Client: The target is a DUF5675 family protein from Gammaproteobacteria, possibly a single domain of it: MGSNLKLVTKSIRGIGTFGELFDGNERVCVTVERDWDNNKKEISCIPAGNYQVRRHTSPSKGDCFSLSNPNGGVTVSGPSLRDNCLIHVANYPHEVIGCIGVGSVFMDSKWGVSNSRKTLDMLKEKYPKGFELEIVRL

The starting minibinder is: QDDFEDFFDSFMEDFEKALDSSSEDFFDAFEKPFQKFMENLGMDPKTFKEFKKEAKEHPDGKEVFREFFEDFRDLYLWMRRQ

Predicted starting complex, target first:
């Protein structure tokens, strides 16, 4: 029985997708993703919906989290509509390709999030086995 | 609010005045300022090209830019209220 978190996002085409991650009424962090591009693998952010988020070790990203919603075509590994969708360290939209970057705050003058490594470390400490996640695209 | 809102309001006022020109000169005259503004904000160059193409092919083509600026302002203000 894990925590149920909610990610609420807004997007602007050509820039990215930005969000707030909530645990109940607590905003635990902010996020950055690519903008929506018709669910294309390794380009688009993933669809809205309900996901299982679990600890994961990526060859390129290290210790992080993976997202899955098999009924929505998102799996840890393929074949599926989307695979290898992670929550990992990234500060800018161009540093995520179908994944979710995390940060402590939105940057003042750039489209990004700050302190991504510290934020991911906090999430790993607070949710060591992962969490359930609802993604809402506003 | 802050300097961004003042800048954005001034930019939109200039944009609205340019809309009154109704000439192809609008796109030529406004393109560089718009591109510079958005490139400093990390806009994908392909997206700018797509906006320009869409605007030139649409009967209300200038409205494509207005819609983008409104979405941009909404997202910026939402992020700043955090």
């Amino acid at each position: 029985m894990g925590s149920n978190l909610k990610l609420v996002t807004k997007s602007i085409r050509g820039i990215g997708t930005f969000g707030e991650l909530f645990d109940g009424n607590e905003r635990v962090c902010v996020t950055v993703e690519r903008d929506w591009d018709n669910n294309k693998k390794e380009i688009s952010c993933i669809p809205a919906g309900n996901y299982q988020v679990r600890r994961h070790t990526s060859p390129s990203k290290g210790d992080c989290f993976s997202l899955s919603n098999p009924n929505g075509g998102v799996t840890v590994s393929g074949p599926s509509l989307r695979d290898n969708c992670l929550i990992h360290v990234a500060n800018y939209p161009h540093e995520v390709i179908g994944c979710i970057g995390v940060g402590s705050v939105f940057m003042d003058s750039k489209w990004g999030v700050s302190n991504s490594r510290k934020t991911l470390d906090m999430l790993k400490e607070k949710y060591p086995k992962g969490f359930e996640l609802e993604i809402v695209r506003l | 609010q802050d300097d961004f809102e003042d800048f954005f309001d001034s930019f939109m006022e200039d944009f609205e005045k340019a809309l009154d020109s109704s000439s192809e000169d609008f796109f030529d005259a406004f393109e560089k300022p718009f591109q510079k503004f958005m490139e400093n904000l990390g806009m994908d160059p392909k997206t700018f090209k797509e906006f320009k193409k869409e605007a030139k092919e649409h009967p209300d083509g200038k409205e494509v830019f207005r819609e983008f600026f409104e979405d941009f302002r909404d997202l910026y203000l939402w992020m700043r209220r955090q």

Consultant: All the structures here are computer models, and every effect on binding is predicted from them rather than measured.

Client: What happens if the binder gets D to L at position 71, F to N at 72 and W to Y at 78?

Consultant: Computed binding goes down. All three sit in helix 4, where D71 only grazes the target's I12, but F72 packs against I12, I15 and W111, and W78 covers the target's K10, F18, G19, E20 and F106. The mutant has no reliable placement. A small, polar N probably suits the greasy patch under position 72 poorly, though the swaps cannot be judged separately.

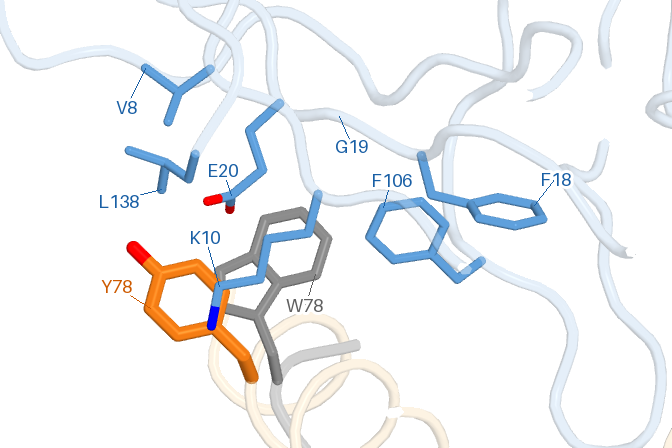
W to Y at position 78, with the mutant laid onto the parent's pose near target K10, F18, E20 and F106; old side chains are gray, new ones orange and target residues blue. The close-ups each come from a single predicted structure, whose polar contacts are dashed; the description keeps to bonds found in a majority of the models.

Client: How about D to T at position 3 and M to I at 43?

Consultant: The pair is predicted to be tolerated, with no real change, so the parent stays. Position 3, in helix 1, makes no lasting contact with either side chain. In a binder loop, M43 brushes the target's G14 and I15, and the branched I43 packs on I15, with no evident net gain.

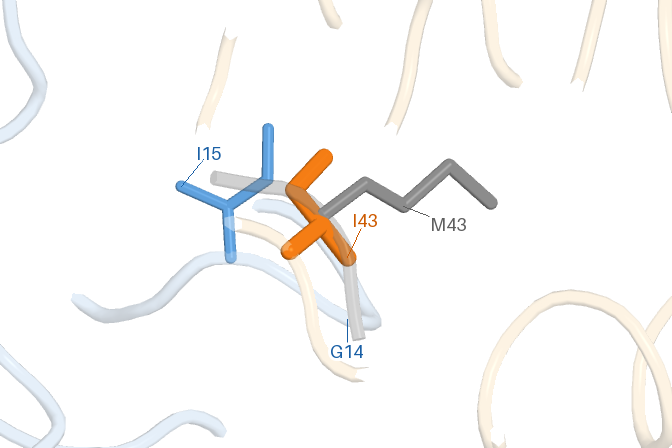
M to I at position 43, beside target G14 and I15.

Client: And M to Q at position 43, E to Y at 54 and W to K at 78?

Consultant: That mutant is a poorer predicted binder, and the model cannot place it with confidence. The parent's E54, in helix 3, forms a salt bridge with the target's R13, which an uncharged Y cannot keep. K78 would also bring a positive charge near the target's K10. Either could hurt, as could a polar Q43 beside I15.

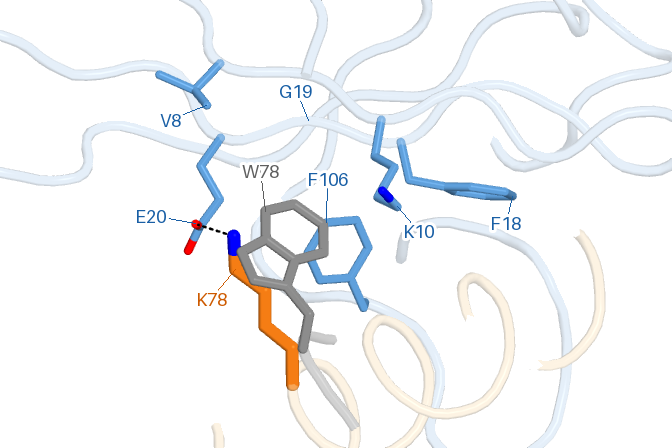
W to K at position 78, with target K10, F18, E20 and F106.

Client: What about M to E at position 43, M to F at 79 and R to I at 80?

Consultant: The calculation disfavors them. In helix 4 of the parent, M79 nestles against the target's F18, F106 and W111, while R80 hardly reaches D108. No dependable pose emerges for the mutant. Perhaps a rigid ring fits among those aromatics less easily than flexible M, or the charge of E43 is unwelcome near I15.

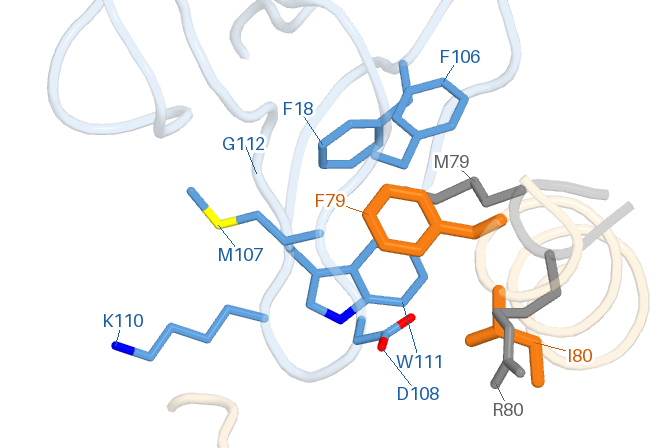
M to F at position 79 and R to I at 80, near target F18, F106, D108 and W111.

Client: Suppose we take M to R at position 38 and L to H at 75.

Consultant: It is less likely to bind, by the model. M38, in helix 2, just skims the target's I15, whereas L75, in helix 4, lies against K10, I12, F18 and W111. The mutant's position on the target is uncertain. I suspect the more polar H in such a hydrophobic spot, but R38 may contribute.

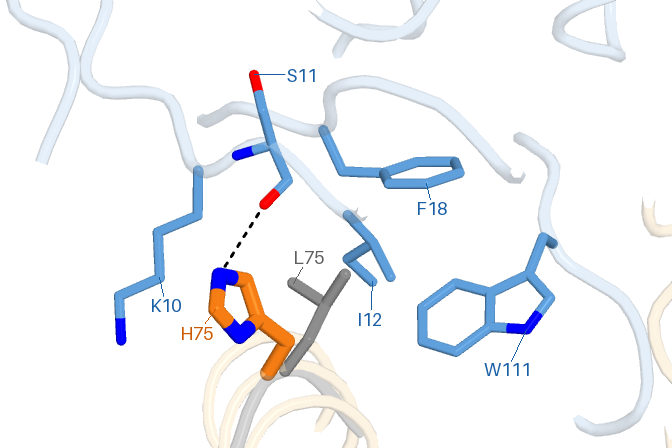
L to H at position 75, among target K10, I12, F18 and W111.

Client: What do F to D at position 72 and Y to I at 76 do?

Consultant: They are predicted to be damaging, and no clear pose remains. The parent's F72 covers the target's I12, I15 and W111, and Y76 leans on W111 too. Burying a carboxylate against nonpolar side chains is costly, so D72 is a plausible cause, in line with the mutant carrying N there.

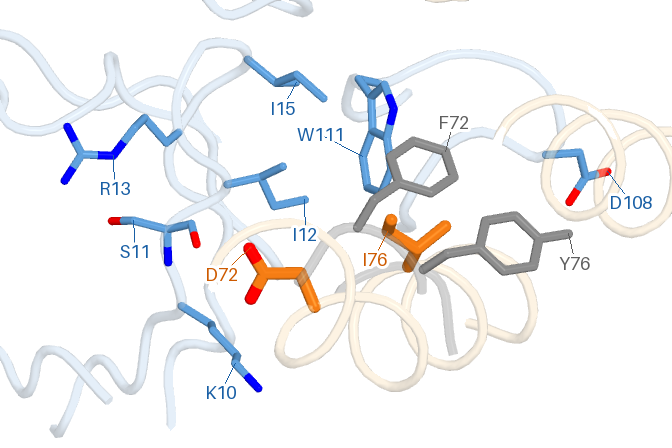
F to D at position 72 and Y to I at 76, near target I12, I15 and W111.

Client: How do D to K at position 2, F to Y at 68 and Y to L at 76 fare?

Consultant: Computed binding goes up, and this mutant becomes the parent. F68, in helix 4, packs on the target's I12. Y68 keeps that, adds packing on R13 and hydrogen-bonds to the R13 backbone, as its extra hydroxyl allows. L76 gives up steady contact with W111, and position 2 has none before or after. Elsewhere, the binder's F4 gains D108 and S109, and M43 settles on G14. The hydrogen bond is an appealing explanation, though it is not isolated.

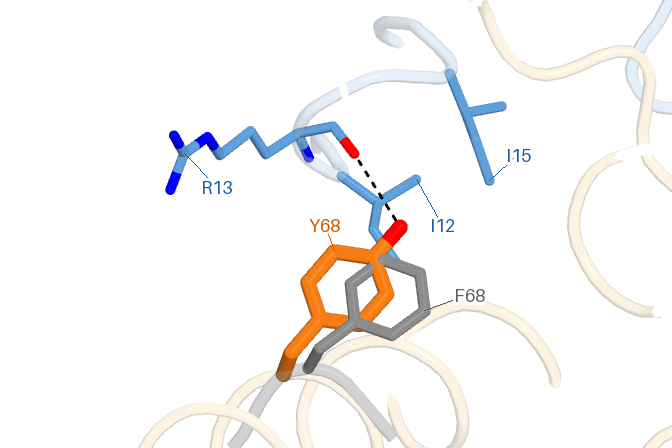
F to Y at position 68, with target I12, R13 and I15.

Client: On that parent, what about E to K at position 50, E to F at 54 and W to Y at 78?

Consultant: This is a far poorer predicted binder, without a trustworthy pose. In helix 3, E50 lies at the fringe of the target's R13 and E54 forms the salt bridge with it. Removing both negative charges and adding a positive one probably makes the helix a bad neighbor for that arginine. Y78 also offers a smaller ring to the surface around F18, with an unknown share in the result.

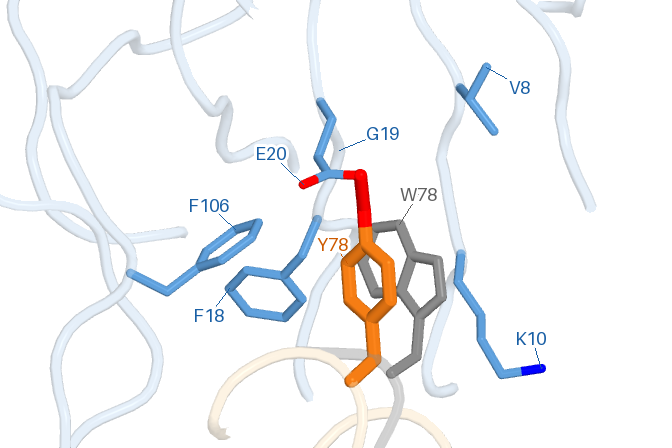
W to Y at position 78, facing target K10, F18, E20 and F106.

Client: And F to I at position 4 with M to G at 79?

Consultant: Computed binding drops sharply, and the model finds no convincing placement. The parent's F4 rests on the target's loop at D108, S109 and K110, which a shorter I may not span. G79 leaves no side chain to fill the space by F18, F106 and W111, and glycine tends to loosen a helix.

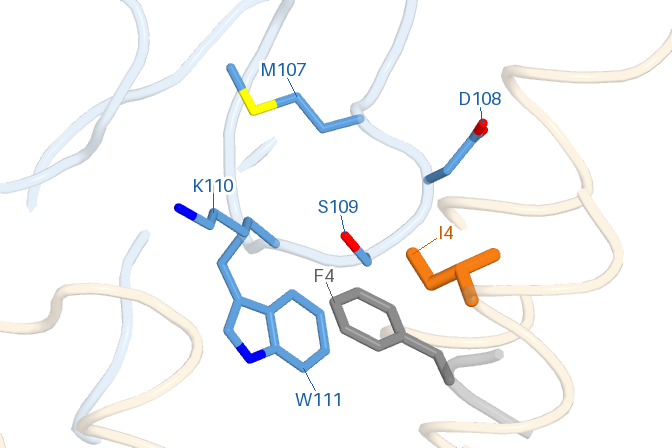
F to I at position 4, by target D108, S109 and K110.

Client: What comes of L to M at position 41 and F to L at 51?

Consultant: The calculation strongly favors them, and both are carried forward. In helix 2, L41 packs on the target's W111, whereas M41 makes a backbone hydrogen bond to it. Position 51, in helix 3, only grazes R13 either way. The binder's Q1 now packs on D108 and hydrogen-bonds to the backbones of M107 and D108, while F4 loses D108, and M43 and T47 lose G14. The binder may sit a little differently, but these contacts do not readily explain so large a gain, especially as the starting L41 makes that backbone bond too.

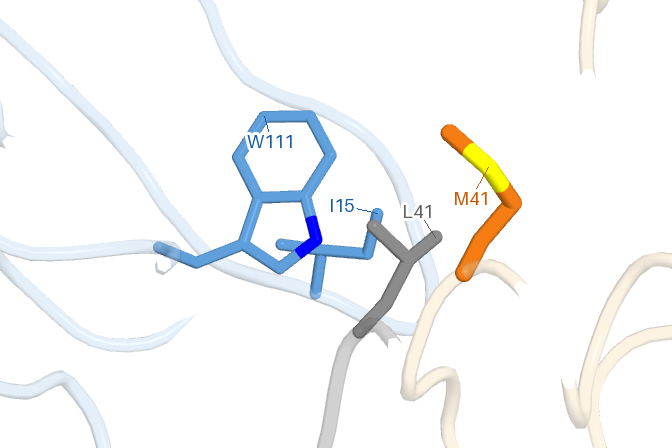
L to M at position 41, near target I15 and W111.

Client: How about Y to M at position 68 and L to M at 76?

Consultant: They are predicted to be very damaging. M68 scarcely reaches the target's I12 and R13, so the tyrosine's packing and hydrogen bond both go. L76 touches W111 in this parent, and M76 does likewise. The binder's M43 and T47 regain G14, but Q1 lets go of M107 and D108. Losing the ring and its hydroxyl looks like the main cost.

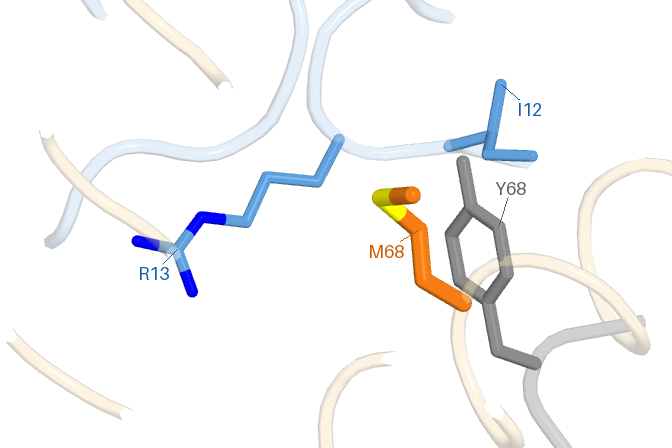
Y to M at position 68, beside target I12 and R13.

Client: What about F to I at position 72 and W to I at 78?

Consultant: That is a better predicted binder, and it takes over as the parent. I72 keeps the target's I12 and I15 but loses W111. I78 gives up the tryptophan's broad coverage, only brushing E20, F106 and L138. Meanwhile the binder's D71 packs on K10 and forms a salt bridge with it, and L51 packs on R13, although Q1 loses its bond to M107. Removing the bulky ring may free K10 to pair with D71. Evidently the model does not need an aromatic at either position.

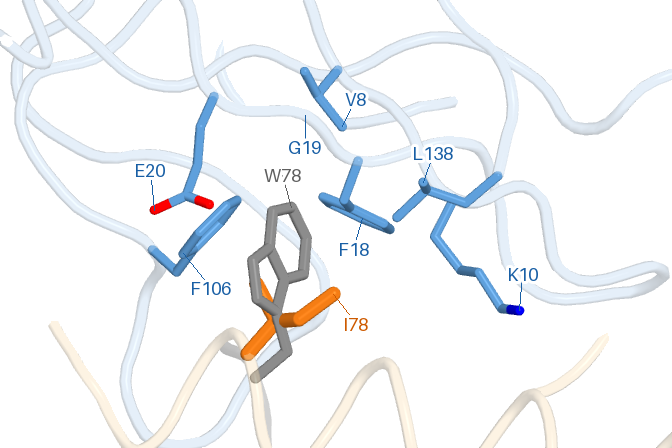
W to I at position 78, with target K10, F18, E20, F106 and L138.

Client: And Y to R at position 68 with D to Q at 71?

Consultant: It is much less likely to bind, by the model. R68 still packs on the target's R13 and bonds to its backbone, but loses I12 and sets one positive charge beside another. Neutral Q71 forfeits the salt bridge and barely meets K10 or I12. The binder's Q1 and L51 also lose their hold on D108 and R13, respectively. Keeping the hydrogen bond at 68 is not enough here.

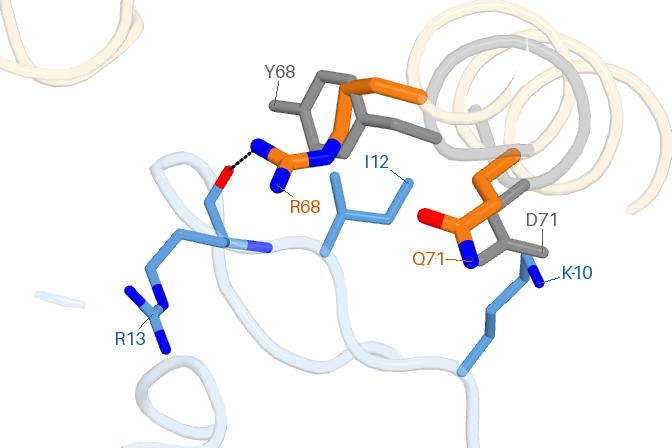
Y to R at position 68 and D to Q at 71, near target K10, I12 and R13.

Client: What do you make of I to P at position 78 and M to I at 79?

Consultant: The calculation disfavors them heavily. P78 does pack on the target's F106, but proline lacks the backbone hydrogen a helix needs and may distort helix 4. I79 touches F106 and D108, losing the methionine's reach to F18 and W111. The binder's L75 also comes off K10, L51 comes off R13, and Q1 loses its backbone bond to D108.

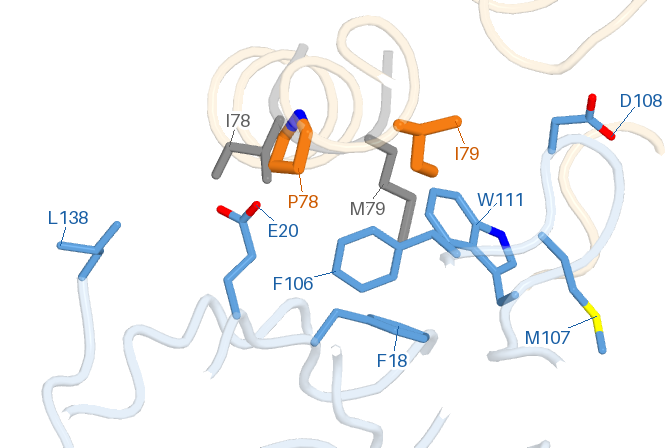
I to P at position 78 and M to I at 79, by target F18, F106, D108 and W111.

Client: How about M to I at position 43, K to A at 53 and R to Y at 81?

Consultant: The set is predicted to be advantageous and gives a new parent. M43 packs on the target's I15, and I43 covers G14 as well, while the binder's D71 adds contact with I12. Position 53, in helix 3, has no stable contact either way, and Y81, in helix 4, drops the arginine's faint touch on E20. Snugger loop packing may help, but I43 comes with no gain in the earlier mutant, so the credit is uncertain.

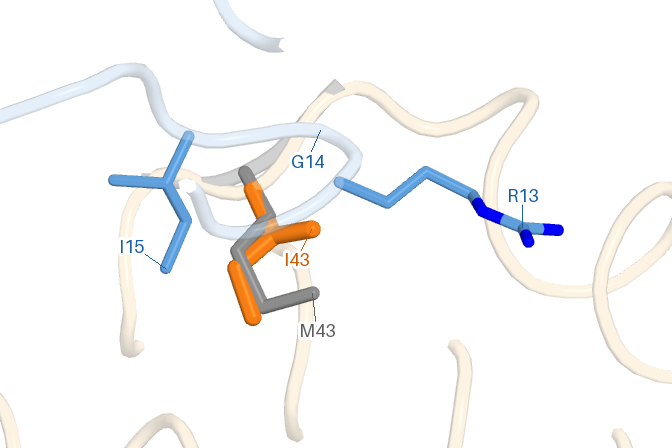
M to I at position 43, next to target R13, G14 and I15.

Client: And G to P at position 61 with Y to R at 81?

Consultant: Computed binding is essentially unchanged, so the parent stays. Position 61, in helix 4, makes no steady contact as G or P. R81 forms a salt bridge with the target's E20 that Y81 lacks. An exposed ion pair may be worth little in water, or P61 may offset it.

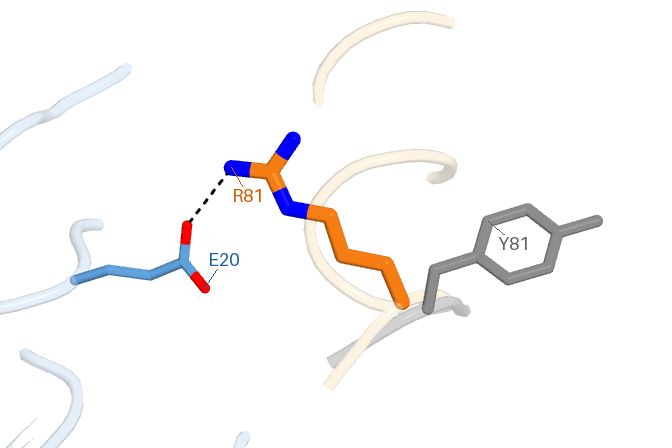
Y to R at position 81, with target E20.

Client: Which design comes out best overall?

Consultant: That parent, a far better predicted binder than the start, with a confidently modelled interface. It carries K2, M41, I43, L51, A53, Y68, I72, L76, I78 and Y81: QKDFEDFFDSFMEDFEKALDSSSEDFFDAFEKPFQKFMENMGIDPKTFKELKAEAKEHPDGKEVFREYFEDIRDLLLIMRYQ

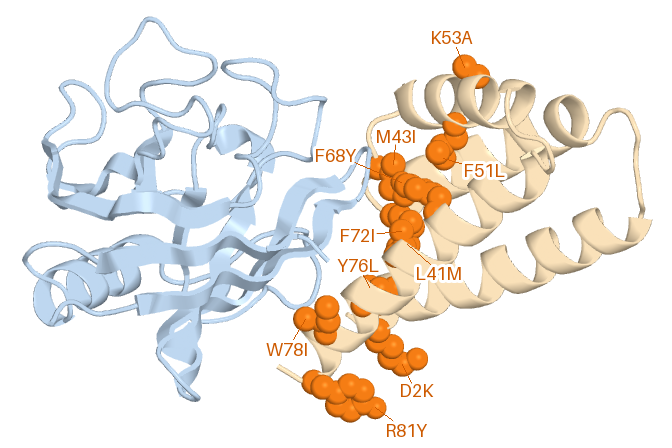
The whole final complex, with the target pale blue, the binder pale orange and side chains that differ from the start as orange spheres.

Client: So what does this target want from a binder?

Consultant: The predictions favor a nonpolar face on helix 4, with I72, L75, L76 and M79 covering the target's I12, I15, F18, F106 and W111. Position 68 does best as Y, which both packs on I12 and bonds to the R13 backbone. Acidic side chains suit the basic rim, with the binder's E54 pairing with R13 and D71 with K10, and a modest I serves at 78.

Around that core, the binder's I43 and D44 hold the target's G14 and I15 region, M41 bonds to W111, and Q1, F4 and Q82 meet the loop from V105 to W111.

The predictions argue against polar residues at 72 or 75, positive charge near R13, losing either of those salt bridges, proline at 78 and replacing M79. Every mutant combines swaps, so each of these preferences is an inference.